Side-chain substitutions in a minibinder against a DUF4911 protein

A phenylalanine projects from a helix of the target, the DUF4911 domain-containing protein from Syntrophales, with a proline one turn before it and a glycine and a tyrosine about one turn after. An 84-residue minibinder meets this surface with its third and fourth helices. All structures and binding effects described here are computational predictions, not laboratory measurements.

Target sequence: MIKKWFKLKRNHIAPVQFIVEGYEGMATVSTIDSHSAIIQICIMPDFVQEIVCVMESLKNKYFLEEIKYY

Starting binder: MSKEEKKALKKLIKEFAANPELFEEFLKSLSPKEAMEFFIQITDVIFDDDDEDDEELIEELKTLKEPFREYMKEVKEAFLKNNQ

Backbone model:
């Protein structure tokens, strides 16, 4: 699994989560900290390019900021 | 997106929720990229609106998630077969 973390606006968590859940089997989403609006996306390696395209569309629409989180 | 475009999308979501077979056929008419963008668009329209009727639309949108997941499973399987 490849893990990526994003900060976004709190009111955008629900739609972003709903969208990513549509790609079950390719990626999963978890809210790491709903207070600061940080989400984790786990990506299957076979579908990294496809999920990156989805995330680029989400970045443009919901202004996601990729962050490092451990 | 204009008010008229949002209203048209909301009507389409209601029609697809009432007729899941129409939604499945619509998805099959799109490329995988187009289908992915459409799912983002309908989700954004519903979650971005503050109207008090949005709870019904959210429930209708939720009924579309499973057909979309099934479509994406078929896309995934076709992709994996082509890479053997």
């Amino acid at each position: 699994m490849i893990k990526k973390w994003f900060k976004l606006k709190r009111n955008h968590i629900a739609p972003v989560q709903f969208i990513v859940e549509g790609y079950e089997g390719m990626a999963t989403v978890s809210t790491i900290d709903s207070h600061s609006a940080i989400i984790q996306i786990c990506i299957m390696p076979d579908f990294v390019q496809e999920i990156v395209c989805v995330m680029e569309s989400l970045k443009n629409k919901y202004f996601l900021e990729e962050i490092k989180y451990y | 997106m204009s008010k008229e475009e949002k209203k048209a999308l909301k009507k389409l979501i209601k029609e697809f929720a009432a007729n899941p077979e129409l939604f499945e056929e619509f998805l099959k008419s799109l490329s995988p990229k187009e289908a992915m963008e459409f799912f983002i668009q309908i989700t954004d329209v519903i979650f971005d609106d503050d109207d008090e009727d949005d709870e019904e639309l959210i429930e209708e949108l939720k009924t579309l998630k499973e057909p979309f997941r099934e479509y994406m499973k078929e896309v995934k399987e076709a992709f994996l077969k082509n890479n053997q």

Each mutant is made from the incumbent, the best design so far, and all substitutions are in the binder.

The first mutant, p.Thr43Val, is a far better predicted binder. Threonine and valine both rest against target Pro15, Phe18 and Ile19 from helix 3. Exchanging a hydroxyl for a methyl keeps the branched shape and probably suits this nonpolar patch better. Val43 is carried forward.

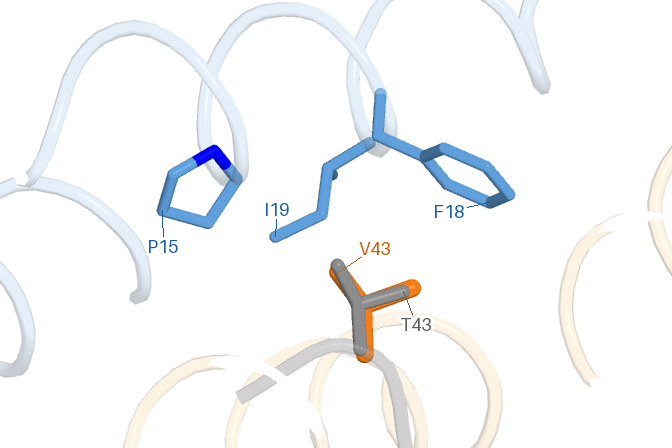
The substitution p.Thr43Val, with the old side chain gray, the new one orange, and target Pro15, Phe18 and Ile19 blue. In every panel, a dashed line is a polar contact in that particular model; the text follows the consensus of the predictions, so the two can differ.

Combining p.Glu37Gln and p.Met72Phe ranks far lower. In the incumbent, Glu37 hydrogen-bonds to target Ser57, and Met72 lies against target Tyr23 and Met26. The mutant cannot be placed reliably on the target. A rigid ring may fit poorly at position 72, but neither substitution is isolated.

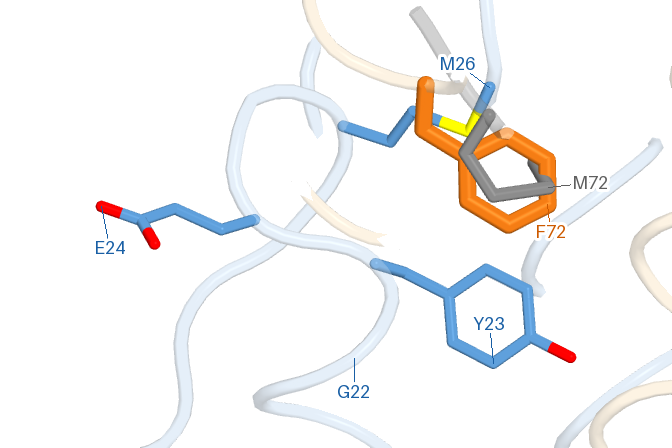
Position 72 in p.Met72Phe, beside target Gly22, Tyr23, Glu24 and Met26.

With p.Phe47Trp and p.Arg69Gln, the design comes out behind in the prediction. Tryptophan keeps the contacts with target Pro15 and Phe18 but loses Ala14. Glutamine preserves the hydrogen bond to the target's Glu21 backbone but, being neutral, gives up the salt bridge to Glu24. Either loss could contribute.

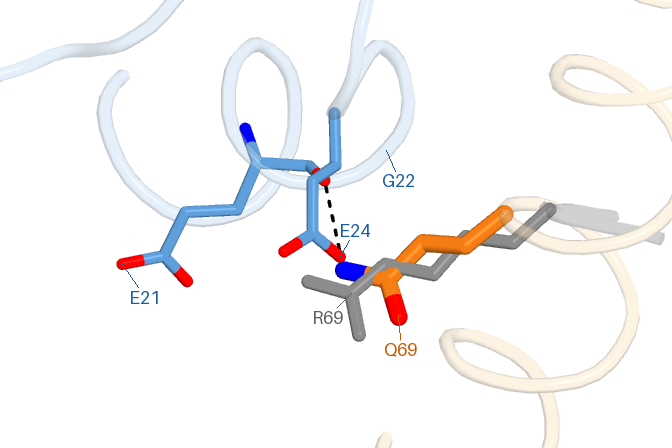
The substitution p.Arg69Gln with target Glu21, Gly22 and Glu24.

Together, p.Met36Phe, p.Val43Met and p.Lys65Ile are expected to reduce affinity sharply. They alter side chains that meet target Tyr23, the Pro15 patch and Glu21, respectively, and isoleucine cannot keep lysine's salt bridge. No dependable arrangement of the complex emerges, so the cause stays unresolved.

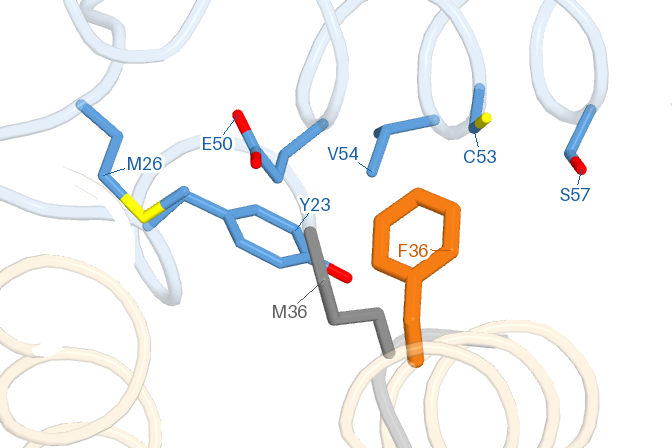
The substitution p.Met36Phe, laid onto the incumbent's pose, near target Tyr23, Glu50, Cys53 and Val54.

The pair p.Met36Arg and p.Lys76Met is predicted to boost binding. Residue 36 leaves target Tyr23 to lie along Cys53 and Val54, forming a salt bridge with Glu50. Residue 76 keeps target Phe47 and trades Met26 and a hydrogen bond to the Glu24 backbone for contact with Glu50. Closer engagement of this second target helix may outweigh the polar bonds that binder Arg69 loses. Both substitutions are retained.

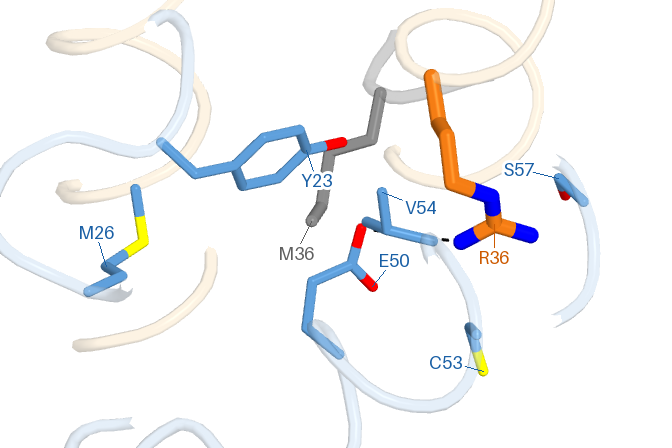
A view of p.Met36Arg among target Tyr23, Glu50, Cys53, Val54 and Ser57.

A mutant bearing p.Lys65Gln, p.Arg69His and p.Phe79Ile, all in helix 4, comes out ahead in the prediction. Gln65 replaces the salt bridge to target Glu21 with hydrogen bonds to that residue and the Phe18 backbone. His69 adds a hydrogen bond to the target's Glu24 backbone. Whereas Phe79 only grazes target Gln49, Ile79 settles against target Phe47 and Glu50. The credit cannot be divided, and all three enter the incumbent.

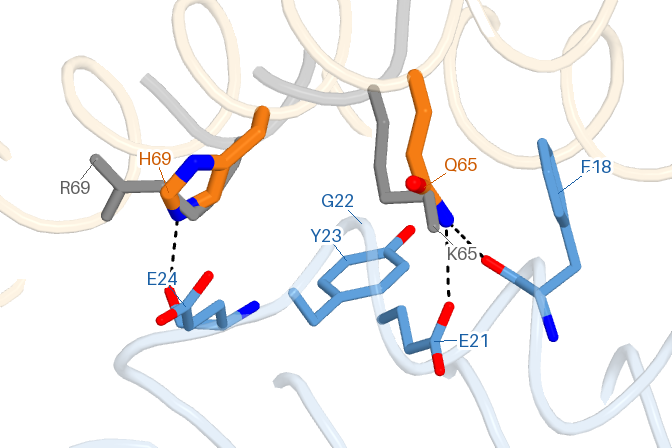
The substitutions p.Lys65Gln and p.Arg69His facing target Phe18, Glu21, Gly22 and Glu24.

Introducing p.Gln65Arg, p.His69Gln and p.Met76Asn gives a poorer predicted binder. Arg65 restores a salt bridge to target Glu21, but Gln69 loses target Glu24, Asn76 loses target Gly25, and binder Val75 parts from target Met26. Thinner coverage of this loop plausibly costs more than the charge pair returns.

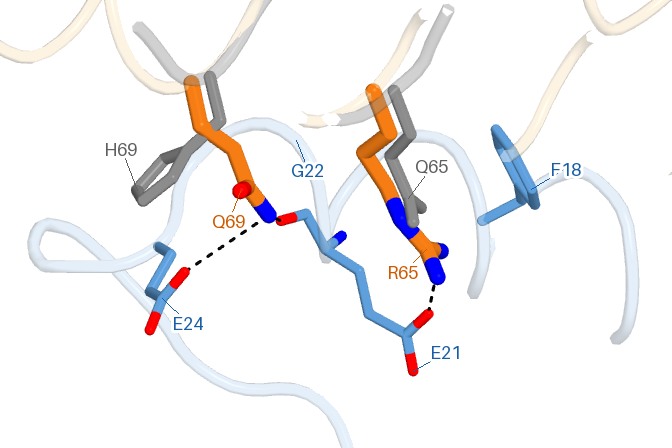
The substitutions p.Gln65Arg and p.His69Gln with target Phe18, Glu21, Gly22 and Glu24.

On its own, p.Met72Lys is predicted to diminish binding greatly. Lysine still touches target Tyr23 and Met26 and adds a salt bridge to Glu50, while binder Val75 loses its contact with Met26. The likely penalty is the removal of water from a charged group in a largely nonpolar site.

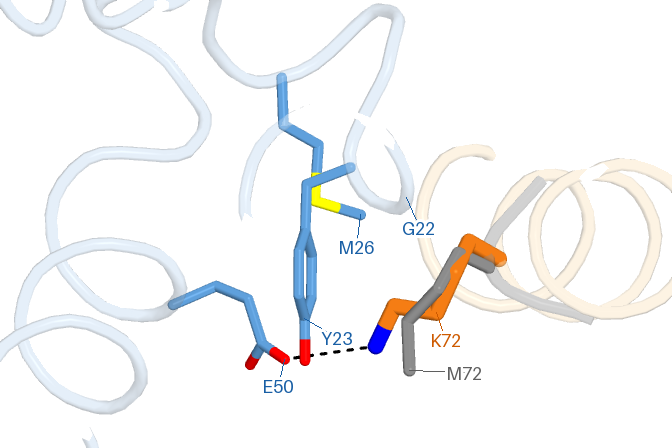
A view of p.Met72Lys beside target Gly22, Tyr23, Met26 and Glu50.

The mutant with p.Phe68Met and p.Asn83Tyr ranks much lower. Phe68 covers target Gly22 and Tyr23, whereas methionine reaches only Tyr23; binder His69 also leaves Gly22. Asn83 merely brushes target Asp46, and tyrosine finds no lasting partner. Glycine exposes a flat stretch of helix that a ring can cover, so position 68 is the likelier cause.

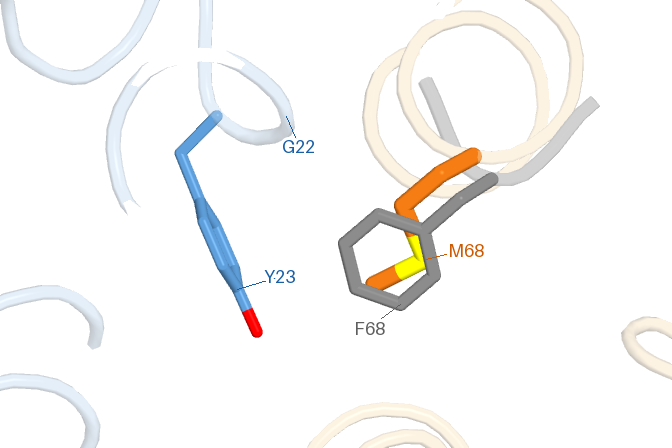
The substitution p.Phe68Met opposite target Gly22 and Tyr23.

Pairing p.Leu61Phe with p.Met76Ile puts the design far behind in the prediction. Both positions keep their partners: target Phe18 for residue 61, and target Gly25, Met26 and Phe47 for residue 76. The losses appear on helix 3, where binder Phe39 and Val43 release target Phe18 and binder Asp44 loses its hydrogen bond to target Tyr62.

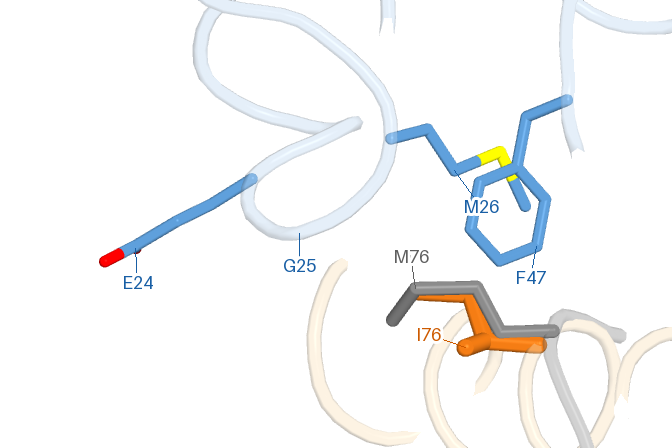
Position 76 in p.Met76Ile, with target Glu24, Gly25, Met26 and Phe47.

The combination of p.Arg36Met, p.Lys62Glu and p.Phe68Ala is a far poorer predicted binder. Met36 loses target Cys53 and the hydrogen bond that the incumbent's arginine makes to Ser57, while Glu62 still touches target Phe18. Alanine abandons target Gly22 and Tyr23, and the binder shifts position. This again suggests, without isolating it, a need for the ring at 68.

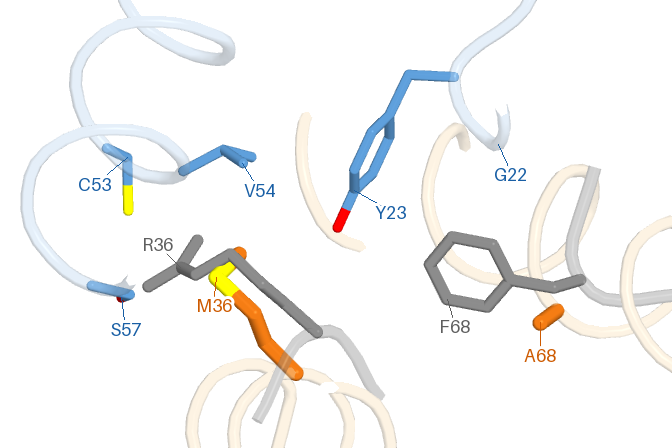
The substitutions p.Arg36Met and p.Phe68Ala with target Gly22, Tyr23, Cys53, Val54 and Ser57.

Jointly, p.Val43Leu and p.Gln65Met are expected to reduce affinity severely. The prediction offers no trustworthy placement from which to read new contacts. Leucine may crowd the target's Pro15, Phe18 and Ile19 patch, and methionine lacks the amide that glutamine presents to target Phe18 and Glu21.

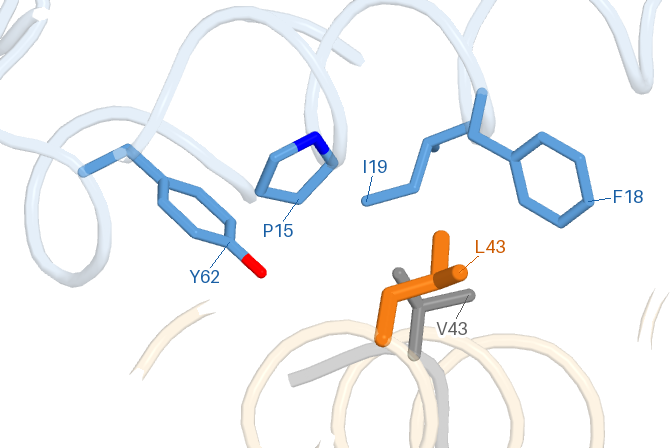
A view of p.Val43Leu against target Pro15, Phe18, Ile19 and Tyr62.

Alone, p.His69Gln leaves predicted binding essentially unchanged. Glutamine stays against target Gly22 and Glu24, replacing histidine's hydrogen bond to the Glu24 backbone with bonds to Glu24 itself and the Glu21 backbone. This tolerance suggests that the earlier Gln69 mutants suffer from their other substitutions. The incumbent keeps His69.

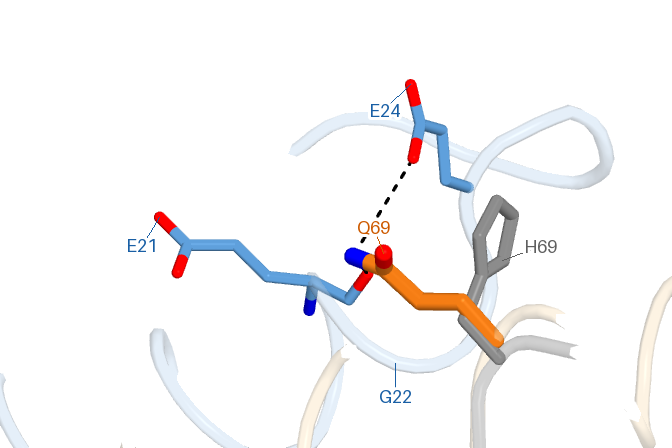
The substitution p.His69Gln next to target Glu21, Gly22 and Glu24.

With p.Glu37Asn, p.Phe39Asn and p.Leu61Tyr, the mutant ranks far lower. The shorter Asn37 no longer reaches target Ser57. Where Phe39 rests on target Phe18 and Ile19, asparagine only skims Ile19. Tyr61 keeps Phe18, but hydrogen bonds to target Tyr62 and Glu21 disappear elsewhere. Lost packing and lost polar bonds may both matter.

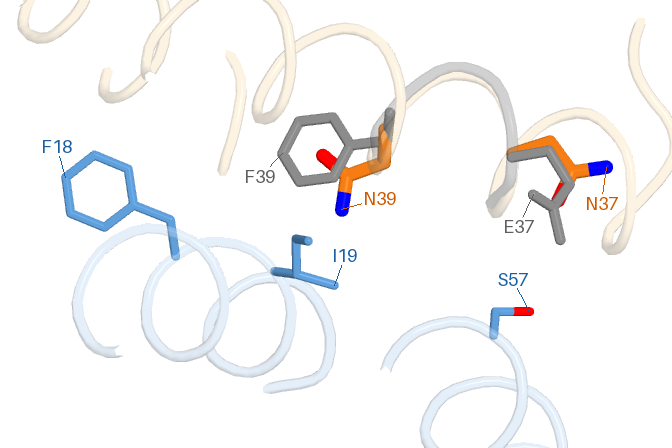
The substitutions p.Phe39Asn and p.Glu37Asn with target Phe18, Ile19 and Ser57.

Taken singly, p.Leu61Phe comes out far behind in the prediction. The new ring touches target Phe18, as leucine does, but binder Phe39 and Val43 again lose that residue, and binder Asp44 its bond to target Tyr62. The bulkier side chain apparently disturbs the seating of helix 3. It suffices to explain the earlier pairing with p.Met76Ile, whose own effect remains unknown.

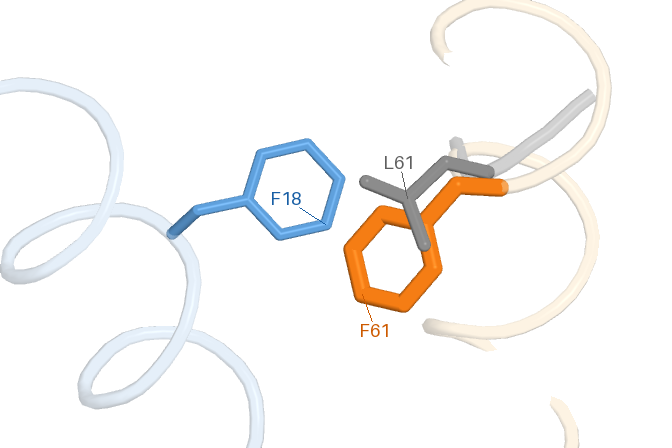
A view of p.Leu61Phe beside target Phe18.

The isomeric exchange p.Ile79Leu is predicted to diminish binding. Leucine does not maintain isoleucine's contacts with target Phe47 and Glu50. Binder Met76 moves from target Gly25 to Glu50, and binder Met72 and Val75 lose target Met26. Since size is conserved, the position of the branch probably matters.

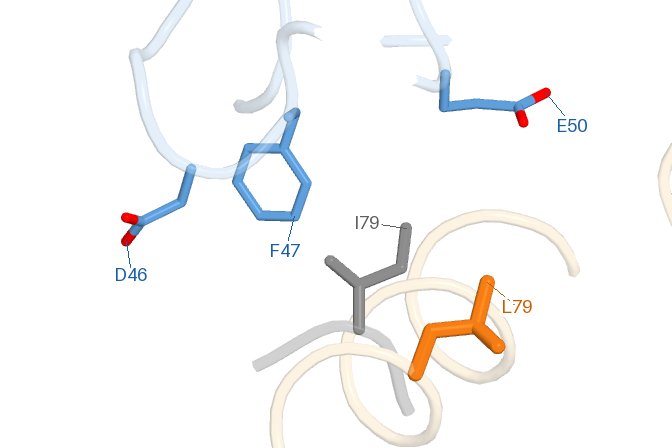
The substitution p.Ile79Leu near target Asp46, Phe47 and Glu50.

The best design overall carries p.Met36Arg, p.Thr43Val, p.Lys65Gln, p.Arg69His, p.Lys76Met and p.Phe79Ile. It is a far better predicted binder than the starting design, and its interface is modelled with confidence.

Final binder: MSKEEKKALKKLIKEFAANPELFEEFLKSLSPKEAREFFIQIVDVIFDDDDEDDEELIEELKTLQEPFHEYMKEVMEAILKNNQ

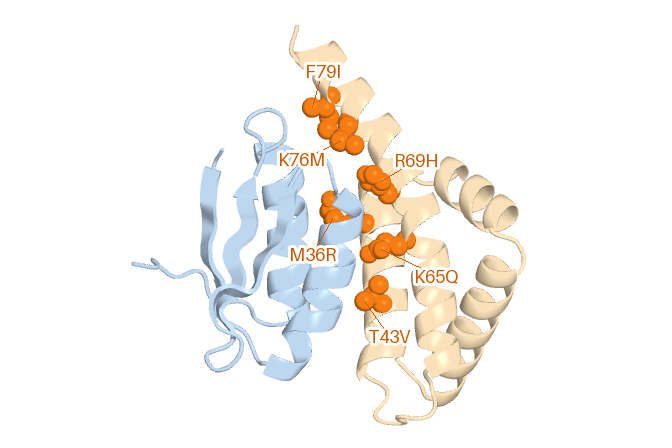
The final complex, with the target pale blue, the binder pale orange, and side chains that differ from the start as orange spheres.

The predictions favor a closely fitted nonpolar enclosure of target Phe18, built from binder Phe39, Val43, Phe47 and Leu61. Along helix 4, they favor Phe68 over target Gly22 and Tyr23, uncharged Met72 against target Tyr23 and Met26, and Met76 and Ile79 on target Phe47. Polar side chains complete the preferred interface: binder Arg36 and Glu37 at target Ser57, Asp44 at target Lys61 and Tyr62, Gln65 at target Glu21, and histidine or glutamine at position 69 beside target Glu24. Several of these preferences rest on combined substitutions or on contacts alone. The clearest things to avoid, each isolated in the predictions, are threonine's hydroxyl at binder position 43, an aromatic ring at 61, lysine's charge at 72, and leucine in place of isoleucine at 79.